Engineer: What stands out on this target's surface?

Analyst: An exposed phenylalanine on a helix crowded with lysines and arginines: a greasy foothold in positively charged surroundings. The target is Bacteriocin-protection, YdeI or OmpD-Associated, a bacterial protein, and the binder is a nanobody, numbered sequentially along its chain.

Engineer: Here are the two starting sequences.
Target: MNEPGLEQVRAAKADGRWDNANTASELNVPEDFLAALEDNPEAKRFFDTLNKSSRYVIAHELTNAKKTVTRKKRFNKFLNMLLRGAKP
Starting nanobody: QVQLQESGGGLVQAGGSLKLSCTASGLISYIATMGWFRQIARKKREFVASIETESGTTNYLDSVKGRFIISRDDAKNTLYLQMNSLKPEDTAVYYCAAIVLREIGYRIGGPIYWGQGTQVTVSS

In silico complex, binder last:
């Protein structure tokens, strides 16, 4: 038997009602980068300390990379910055 | 898919030197960055040094700058950490790490790989 409250939380996240301080049309950090952070606890801890503007830099640069080779270089750059504790 | 084997740890007196090695094998062409981390007793693992495989760009923890030198021998697929002017505070288990980046469709993924660690002990 599913809990009704759990379904409401999932629905809120799915339709953007979950508060992440973003409004409609705001860029989010790509899912593959978030997944890489879950495999890198040191980078994840530092990422969690970043403000919105620093997170936006990562999201913008990864989303707007036109070539896959460029996106991979930016991905590596940001992951390494977070691993060493450097702000983007 | 990537295996890392560290060597070169040991006991050394303060002011001494050690050179750590880490040999990578397996699908090494996907390694984007290699690095050294250390775990001091009862503390979280901390970044020590890194080198990007394409650019050769290096980065160092501030407390080791000027004392530690990271380098890579591409022909041997081996990462080195030359540790000079060692202090008791450098006592830790040192881990080799490799960041693998693969493109799977549009997504980028791949795990970070860790070596087993090698103990460095600096006596006063």
């Amino acid at each position: 038997m599913n809990e009704p409250g759990l379904e409401q939380v999932r629905a809120a996240k799915a339709d953007g009602r979950w508060d992440n301080a973003n409004t409609a049309s705001e860029l989010n950090v790509p899912e593959d980068f978030l997944a890489a952070l879950e495999d890198n606890p040191e980078a994840k801890r530092f990422f969690d300390t970043l403000n919105k503007s620093s997170r936006y830099v990562i999201a913008h640069e990864l989303t707007n990379a036109k070539k896959t080779v460029t996106r991979k270089k930016r991905f590596n750059k940001f992951l390494n910055m977070l691993l060493r504790g450097a702000k983007p | 898919q990537v295996q890392l084997q560290e060597s070169g740890g040991g006991l050394v007196q303060a002011g001494g030197s050690l050179k750590l090695s880490c040999t990578a094998s397996g699908l090494i062409s996907y390694i984007a960055t290699m690095g050294w981390f250390r775990q001091i007793a009862r503390k979280k693992r901390e970044f020590v040094a890194s080198i990007e495989t394409e650019s050769g760009t290096t980065n160092y923890l501030d407390s080791v700058k000027g004392r530690f030198i990271i380098s890579r021998d591409d022909a041997k697929n081996t990462l080195y950490l030359q540790m000079n002017s060692l202090k008791p505070e450098d006592t830790a288990v040192y881990y080799c790490a490799a960041i693998v980046l693969r493109e799977i469709g549009y997504r980028i993924g791949g795990p970070i790989y860790w070596g087993q660690g090698t103990q460095v002990t600096v006596s006063s």

Analyst: The phenylalanine is target F75, with target R71, K72 and N76 close by. In the starting model, the nanobody's third binding loop (CDR3) covers this patch, with binder L101 and I108 both packing against F75. At the edge, binder R45 forms a salt bridge with target E42. No laboratory measurements inform any of this: structures and binding effects alike are computed predictions.

Engineer: The first variant is E52A, in CDR2. Binder E52 lightly touches target N76 and N80. What does alanine do?

Analyst: Predicted affinity falls sharply, so the template stays unchanged. The model finds no dependable placement for A52. Losing an acidic, polar side chain beside two asparagines may contribute, but such light contact doesn't explain so large a drop.

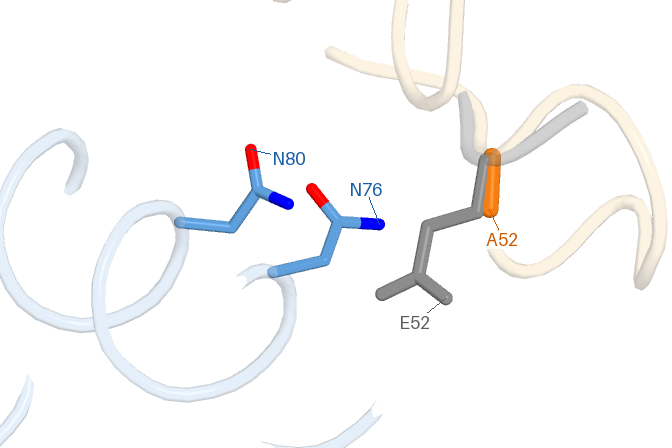
Binder E52A laid onto the earlier pose near target N76 and N80, with the old side chain gray, the new one orange and the target blue. Throughout, dashed lines are the polar contacts of just the one model drawn; only those that persist from model to model count as bonds in the text.

Engineer: Next, two CDR3 substitutions together: Y106K + I112N. Binder Y106 packs against target R71, and I112 against target N40.

Analyst: The pair strongly underperforms the template in silico and is dropped. Neither new residue gets a reliable position. Lysine brings positive charge towards R71, which probably repels it, but the pair cannot show how much each substitution costs.

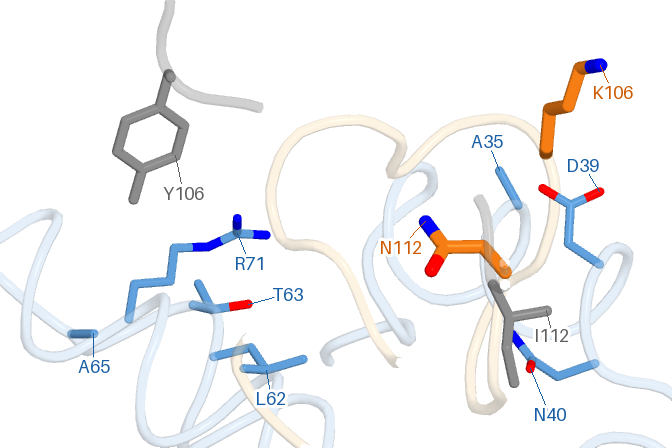
Binder Y106K and I112N laid onto the earlier pose, with target R71 and N40 among the residues drawn.

Engineer: Now I108K, alone. Binder I108 packs on target R71, K72 and F75, while its backbone hydrogen-bonds to target D32.

Analyst: A large fall in predicted affinity; the template stands. K108 has no trustworthy modelled contacts. The likely problem is a greasy side chain giving way to a positive one next to R71 and K72.

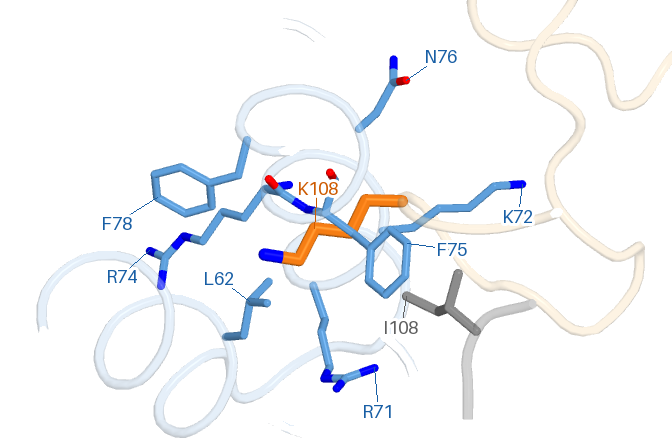
Binder I108K laid onto the earlier pose, with target R71, K72 and F75 among the residues drawn.

Engineer: Back to position 106, this time with Y106L alone. The tyrosine still packs on target R71.

Analyst: Here predicted affinity rises, and Y106L joins the template. Yet L106 only grazes R71, so the contacts don't explain the gain. Evidently the tyrosine's aromatic ring isn't essential here.

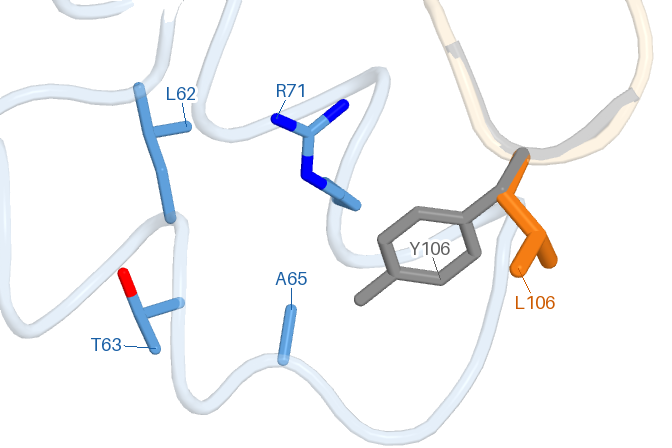
Binder Y106L beside target R71, with target L62, T63 and A65 also drawn.

Engineer: E103D keeps the negative charge but shortens the side chain. Binder E103, in CDR3, packs on target T68 and K72. Does the length matter?

Analyst: This variant underperforms the template in silico, so E103 remains. D103 makes only slight contact with T68 and K72, and binder W114 no longer packs on target E42. The shorter reach may account for the looser local contact, though not clearly for the change at W114.

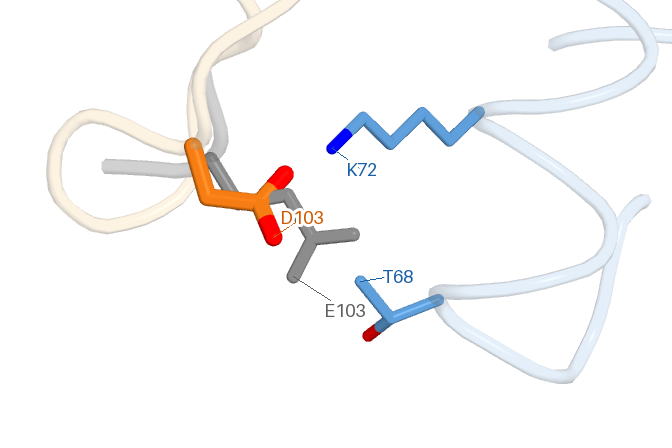
Binder E103D facing target T68 and K72.

Engineer: The next variant combines I108L + G110L. Binder I108 has the F75 patch and the D32 backbone bond described earlier; G110 lightly touches target A36 and L79.

Analyst: Predicted affinity drops a long way, and neither substitution is kept. The model cannot place either leucine with confidence. Both are greasy, so hydrophobic character alone doesn't secure this region; size or shape may matter, but the pair doesn't reveal at which position.

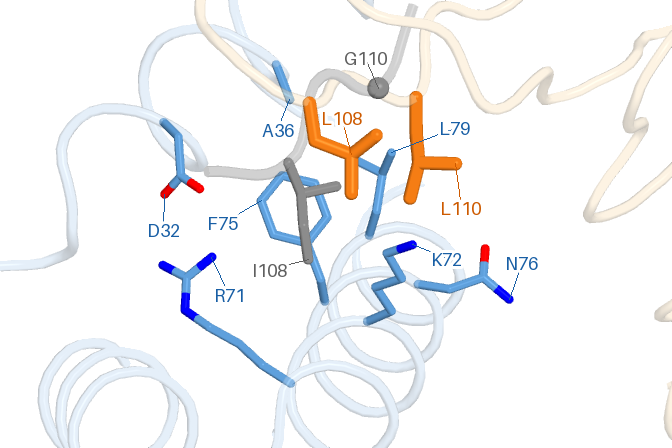
Binder I108L and G110L near target D32, R71, K72, F75 and L79, among others.

Engineer: L101M + G110S changes another pair in CDR3. Binder L101 packs on target K72, F75 and N76, while G110 still only brushes A36 and L79.

Analyst: It does far worse than the template in silico, which therefore carries on unchanged. Neither M101 nor S110 has a dependable modelled position. Serine adds polarity near greasy target residues, a possible drawback, but the loss can't be assigned to either substitution.

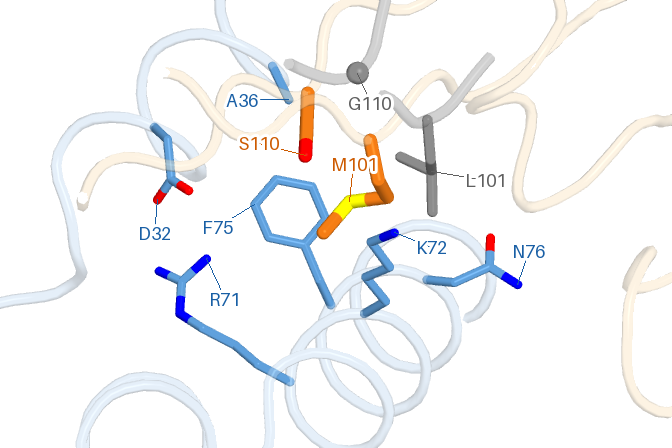
Binder L101M and G110S near target A36, K72, F75 and N76, among others.

Engineer: Four at once: E52L + N59Q + R107P + I108Q. In the template, binder E52 lightly meets target N76 and N80, N59 packs on target R84, R107 packs on target D32, and I108 covers R71, K72 and F75 with its backbone bonded to D32.

Analyst: Predicted affinity falls heavily, and all four are set aside. No reliable contacts emerge for the new residues. R107P removes a positive charge facing acidic D32, a plausible cost, but nothing here separates it from the other three.

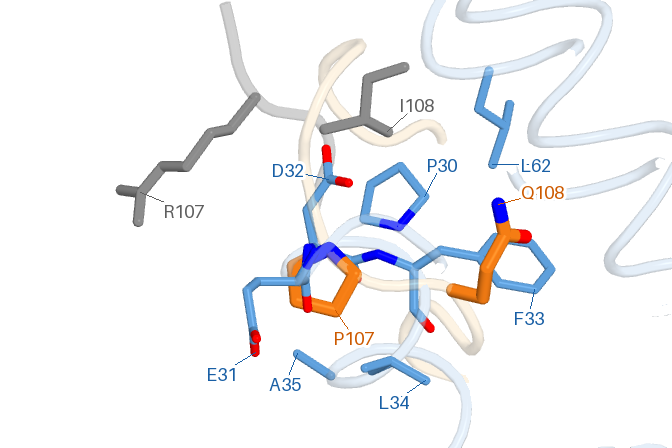
Binder R107P and I108Q laid onto the earlier pose, with target E31, D32 and F33 among the residues drawn.

Engineer: G110A tests a much smaller addition at 110, where the glycine just touches target A36 and L79.

Analyst: The variant outperforms the template in silico, and A110 is carried forward. It now packs on target F75. A small greasy side chain against an aromatic one is a likely source of the improvement.

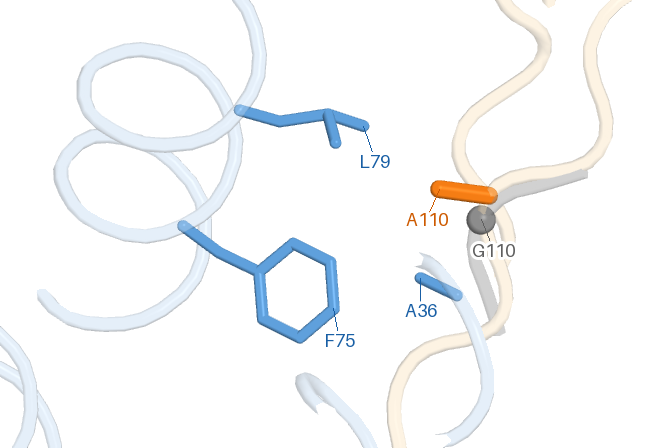
Binder G110A near target A36, F75 and L79.

Engineer: Then I99L + P111N, also in CDR3. Binder I99 packs on target L79 and L83; P111 lightly touches target D39.

Analyst: Together they raise predicted affinity, so both enter the template. L99 packs on L79 but no longer on L83, while N111 keeps the same slight touch on D39. The contacts don't explain the gain, nor does the pair show which substitution matters.

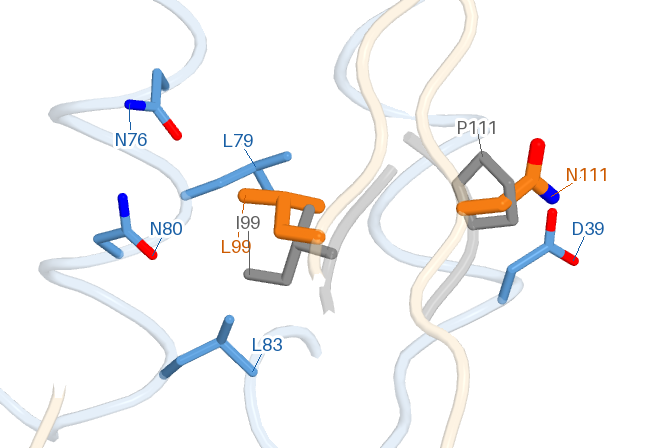
Binder I99L and P111N near target D39, L79 and L83, among others.

Engineer: With the template changed, E103D comes up again. Binder E103 still packs on target T68 and K72.

Analyst: This time predicted affinity is essentially level, and the template keeps E103. D103 packs on K72 and forms a salt bridge with it, but loses T68. Opposite charges suit each other, which may offset the lost packing; the effect of aspartate seems to depend on the surrounding sequence.

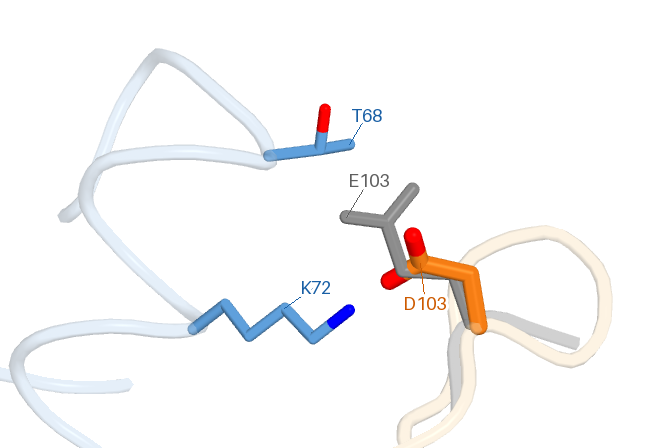
Binder E103D in the updated template, facing target T68 and K72.

Engineer: I104R swaps a greasy residue for a charged one. Binder I104, in CDR3, has no steady target contact.

Analyst: There is no meaningful change in silico, and I104 stays. R104 finds no steady contact either. With nothing gained or lost at the target, a flat result is unsurprising.

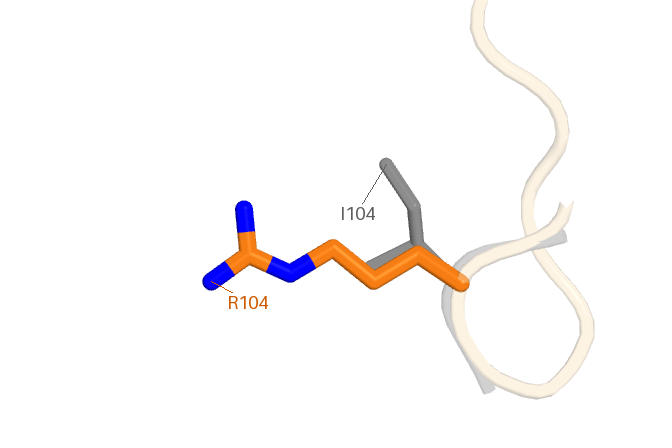
Binder I104R, with no target residue close enough to be drawn.

Engineer: T57I, in CDR2, goes the other way, from polar to greasy. Binder T57 makes no steady contact with the target.

Analyst: Predicted affinity stays about where it was; T57 is retained. I57 also stands clear of the target, so its greasy surface probably has nothing there to grip.

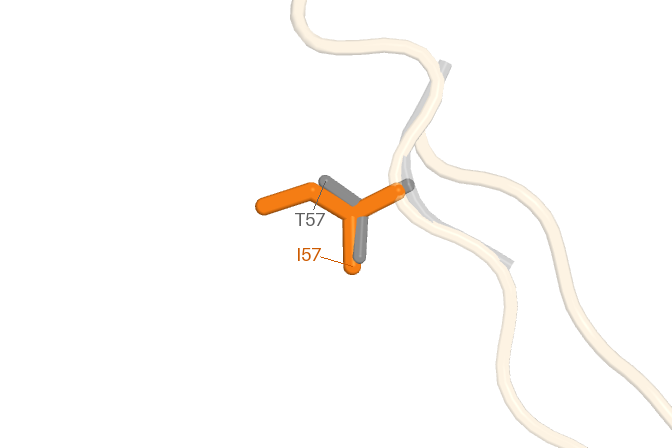
Binder T57I, with no target residue close enough to be drawn.

Engineer: In CDR1, A32G removes a small side chain. Binder A32 lightly touches target N76.

Analyst: The variant roughly matches the template, which is left as it is. The backbone of G32 hydrogen-bonds to N76. Elsewhere, binder Y30 packs on K72 and E103 forms a salt bridge with it, but binder T33 loses its bond to target N80 and binder K44 its packing on target R45. These gains and losses may roughly cancel.

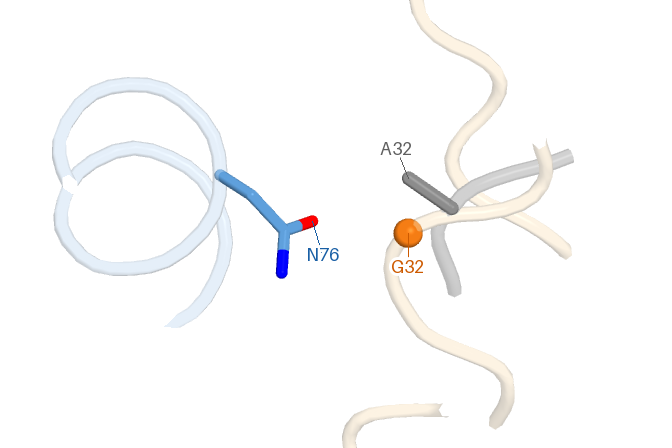
Binder A32G beside target N76.

Engineer: Another foursome: N59S + L101S + L106R + A110I. Binder N59 packs on target R84, L101 on K72, F75 and N76, and A110 on F75; L106 lightly meets R71.

Analyst: A steep fall in predicted affinity, so none is adopted. S59 still packs on R84, S101 hydrogen-bonds to N76 and through its backbone to K72, R106 bonds to R71 through its backbone, and I110 packs on A36, F75 and L79. Binder T33 loses its bond to N76. One plausible cost is L101S, which gives up greasy packing on F75, but the group leaves blame unassigned.

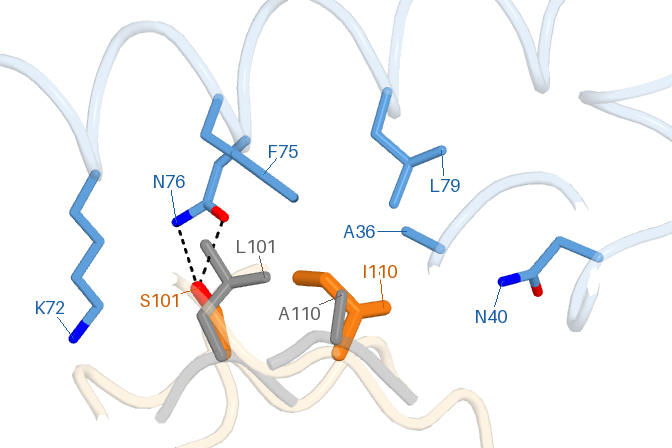
Binder L101S and A110I near target K72, F75, N76 and L79, among others.

Engineer: L99I + E103Q + I104R + I112V restores the original residue at 99. Binder L99 packs on target L79, E103 on T68 and K72, and I112 on N40 and L83; I104 touches nothing steadily.

Analyst: In silico, this combination outperforms the template and replaces it. I99 packs on L79, N80 and L83, V112 keeps N40 and L83, Q103 lightly touches T68 and K72, and R104 remains free of contact. Binder A32 gains packing and a backbone bond to N76, while T33 loses its contacts with N80. Broader greasy packing at 99 may help, but credit belongs to the group.

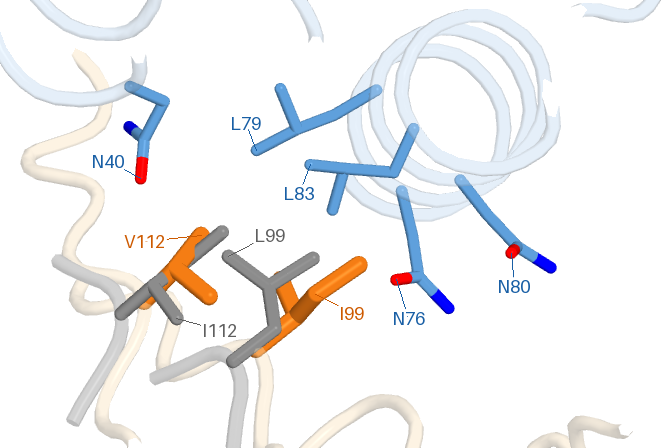
Binder L99I and I112V near target N40, L79, N80 and L83, among others.

Engineer: Q103P replaces a polar side chain with proline. Binder Q103 only lightly touches target T68 and K72.

Analyst: Predicted affinity barely moves, and Q103 stays in the template. P103 has no steady target contact. There was little contact to lose, which probably explains the small effect.

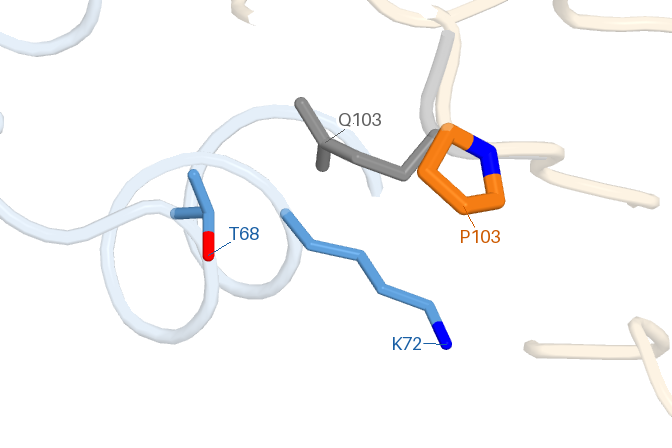
Binder Q103P near target T68 and K72.

Engineer: And I108H? Binder I108 packs on target K72 and F75, with its backbone bonded to D32.

Analyst: It underperforms the template in silico, so I108 is kept. H108 retains the backbone bond, gains a hydrogen bond to R71 and packs on R71, K72 and F75. More contacts don't bring a better prediction here; histidine's greater polarity may suit this greasy spot less well.

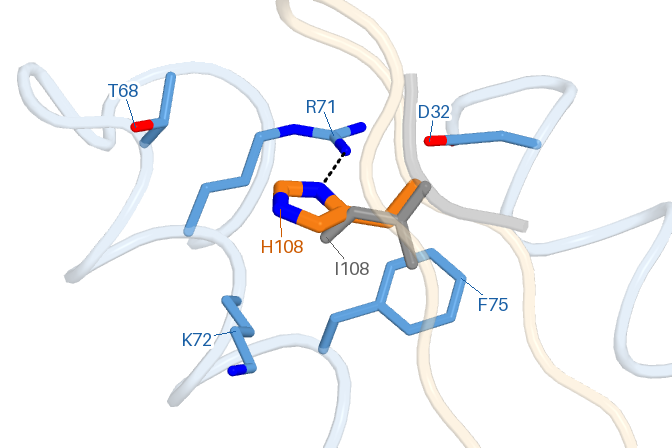
Binder I108H near target D32, R71, K72 and F75, among others.

Engineer: Which design finishes best?

Analyst: The template containing Y106L, G110A, P111N, E103Q, I104R and I112V, with isoleucine back at 99. Its predicted affinity is far above the start's, and its modelled interface is confident.
Final nanobody: QVQLQESGGGLVQAGGSLKLSCTASGLISYIATMGWFRQIARKKREFVASIETESGTTNYLDSVKGRFIISRDDAKNTLYLQMNSLKPEDTAVYYCAAIVLRQRGLRIGANVYWGQGTQVTVSS

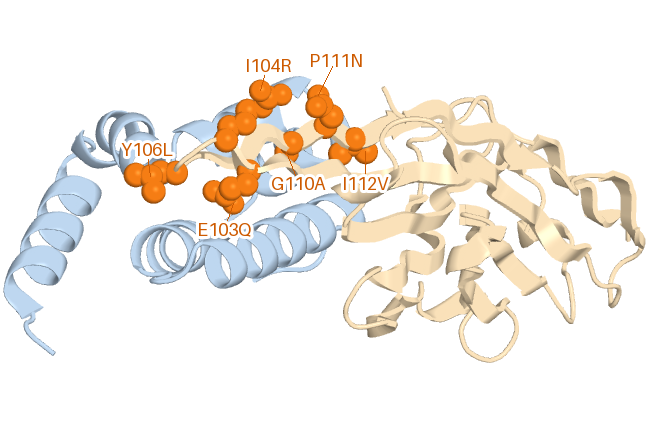
The whole final complex, with the target pale blue, the binder pale orange and the side chains that differ from the start shown as orange spheres.

Engineer: So what does this target want from a binder?

Analyst: The predictions favor a greasy CDR3 core around target F75. At binder 108, isoleucine looks best: lysine and histidine each lose alone, and leucine and glutamine appear only in losing groups. Leucine at 101 is worth keeping, though methionine and serine were never tested separately. At 110, alanine improves on glycine; leucine, isoleucine and serine occur only in losing combinations.

Nearby, binder 99 suits isoleucine or leucine against L79, and 112 accepts isoleucine or valine beside N40 and L83. At 106, leucine beats tyrosine, while lysine and arginine, which add positive charge near R71, appear only in losing groups.

Charge matters at the edges: binder R45 pairs with target E42, and R107 sits against D32, so keeping both is sensible, though neither is tested alone. E52 also deserves caution, since alanine there is costly for reasons the contacts leave unclear. Position 103 is more forgiving, and 57 and 104, away from the target, offer little leverage. Above all, the predictions advise against putting positive charge at 108, beside R71 and K72, or trading its greasy packing for extra polar contacts.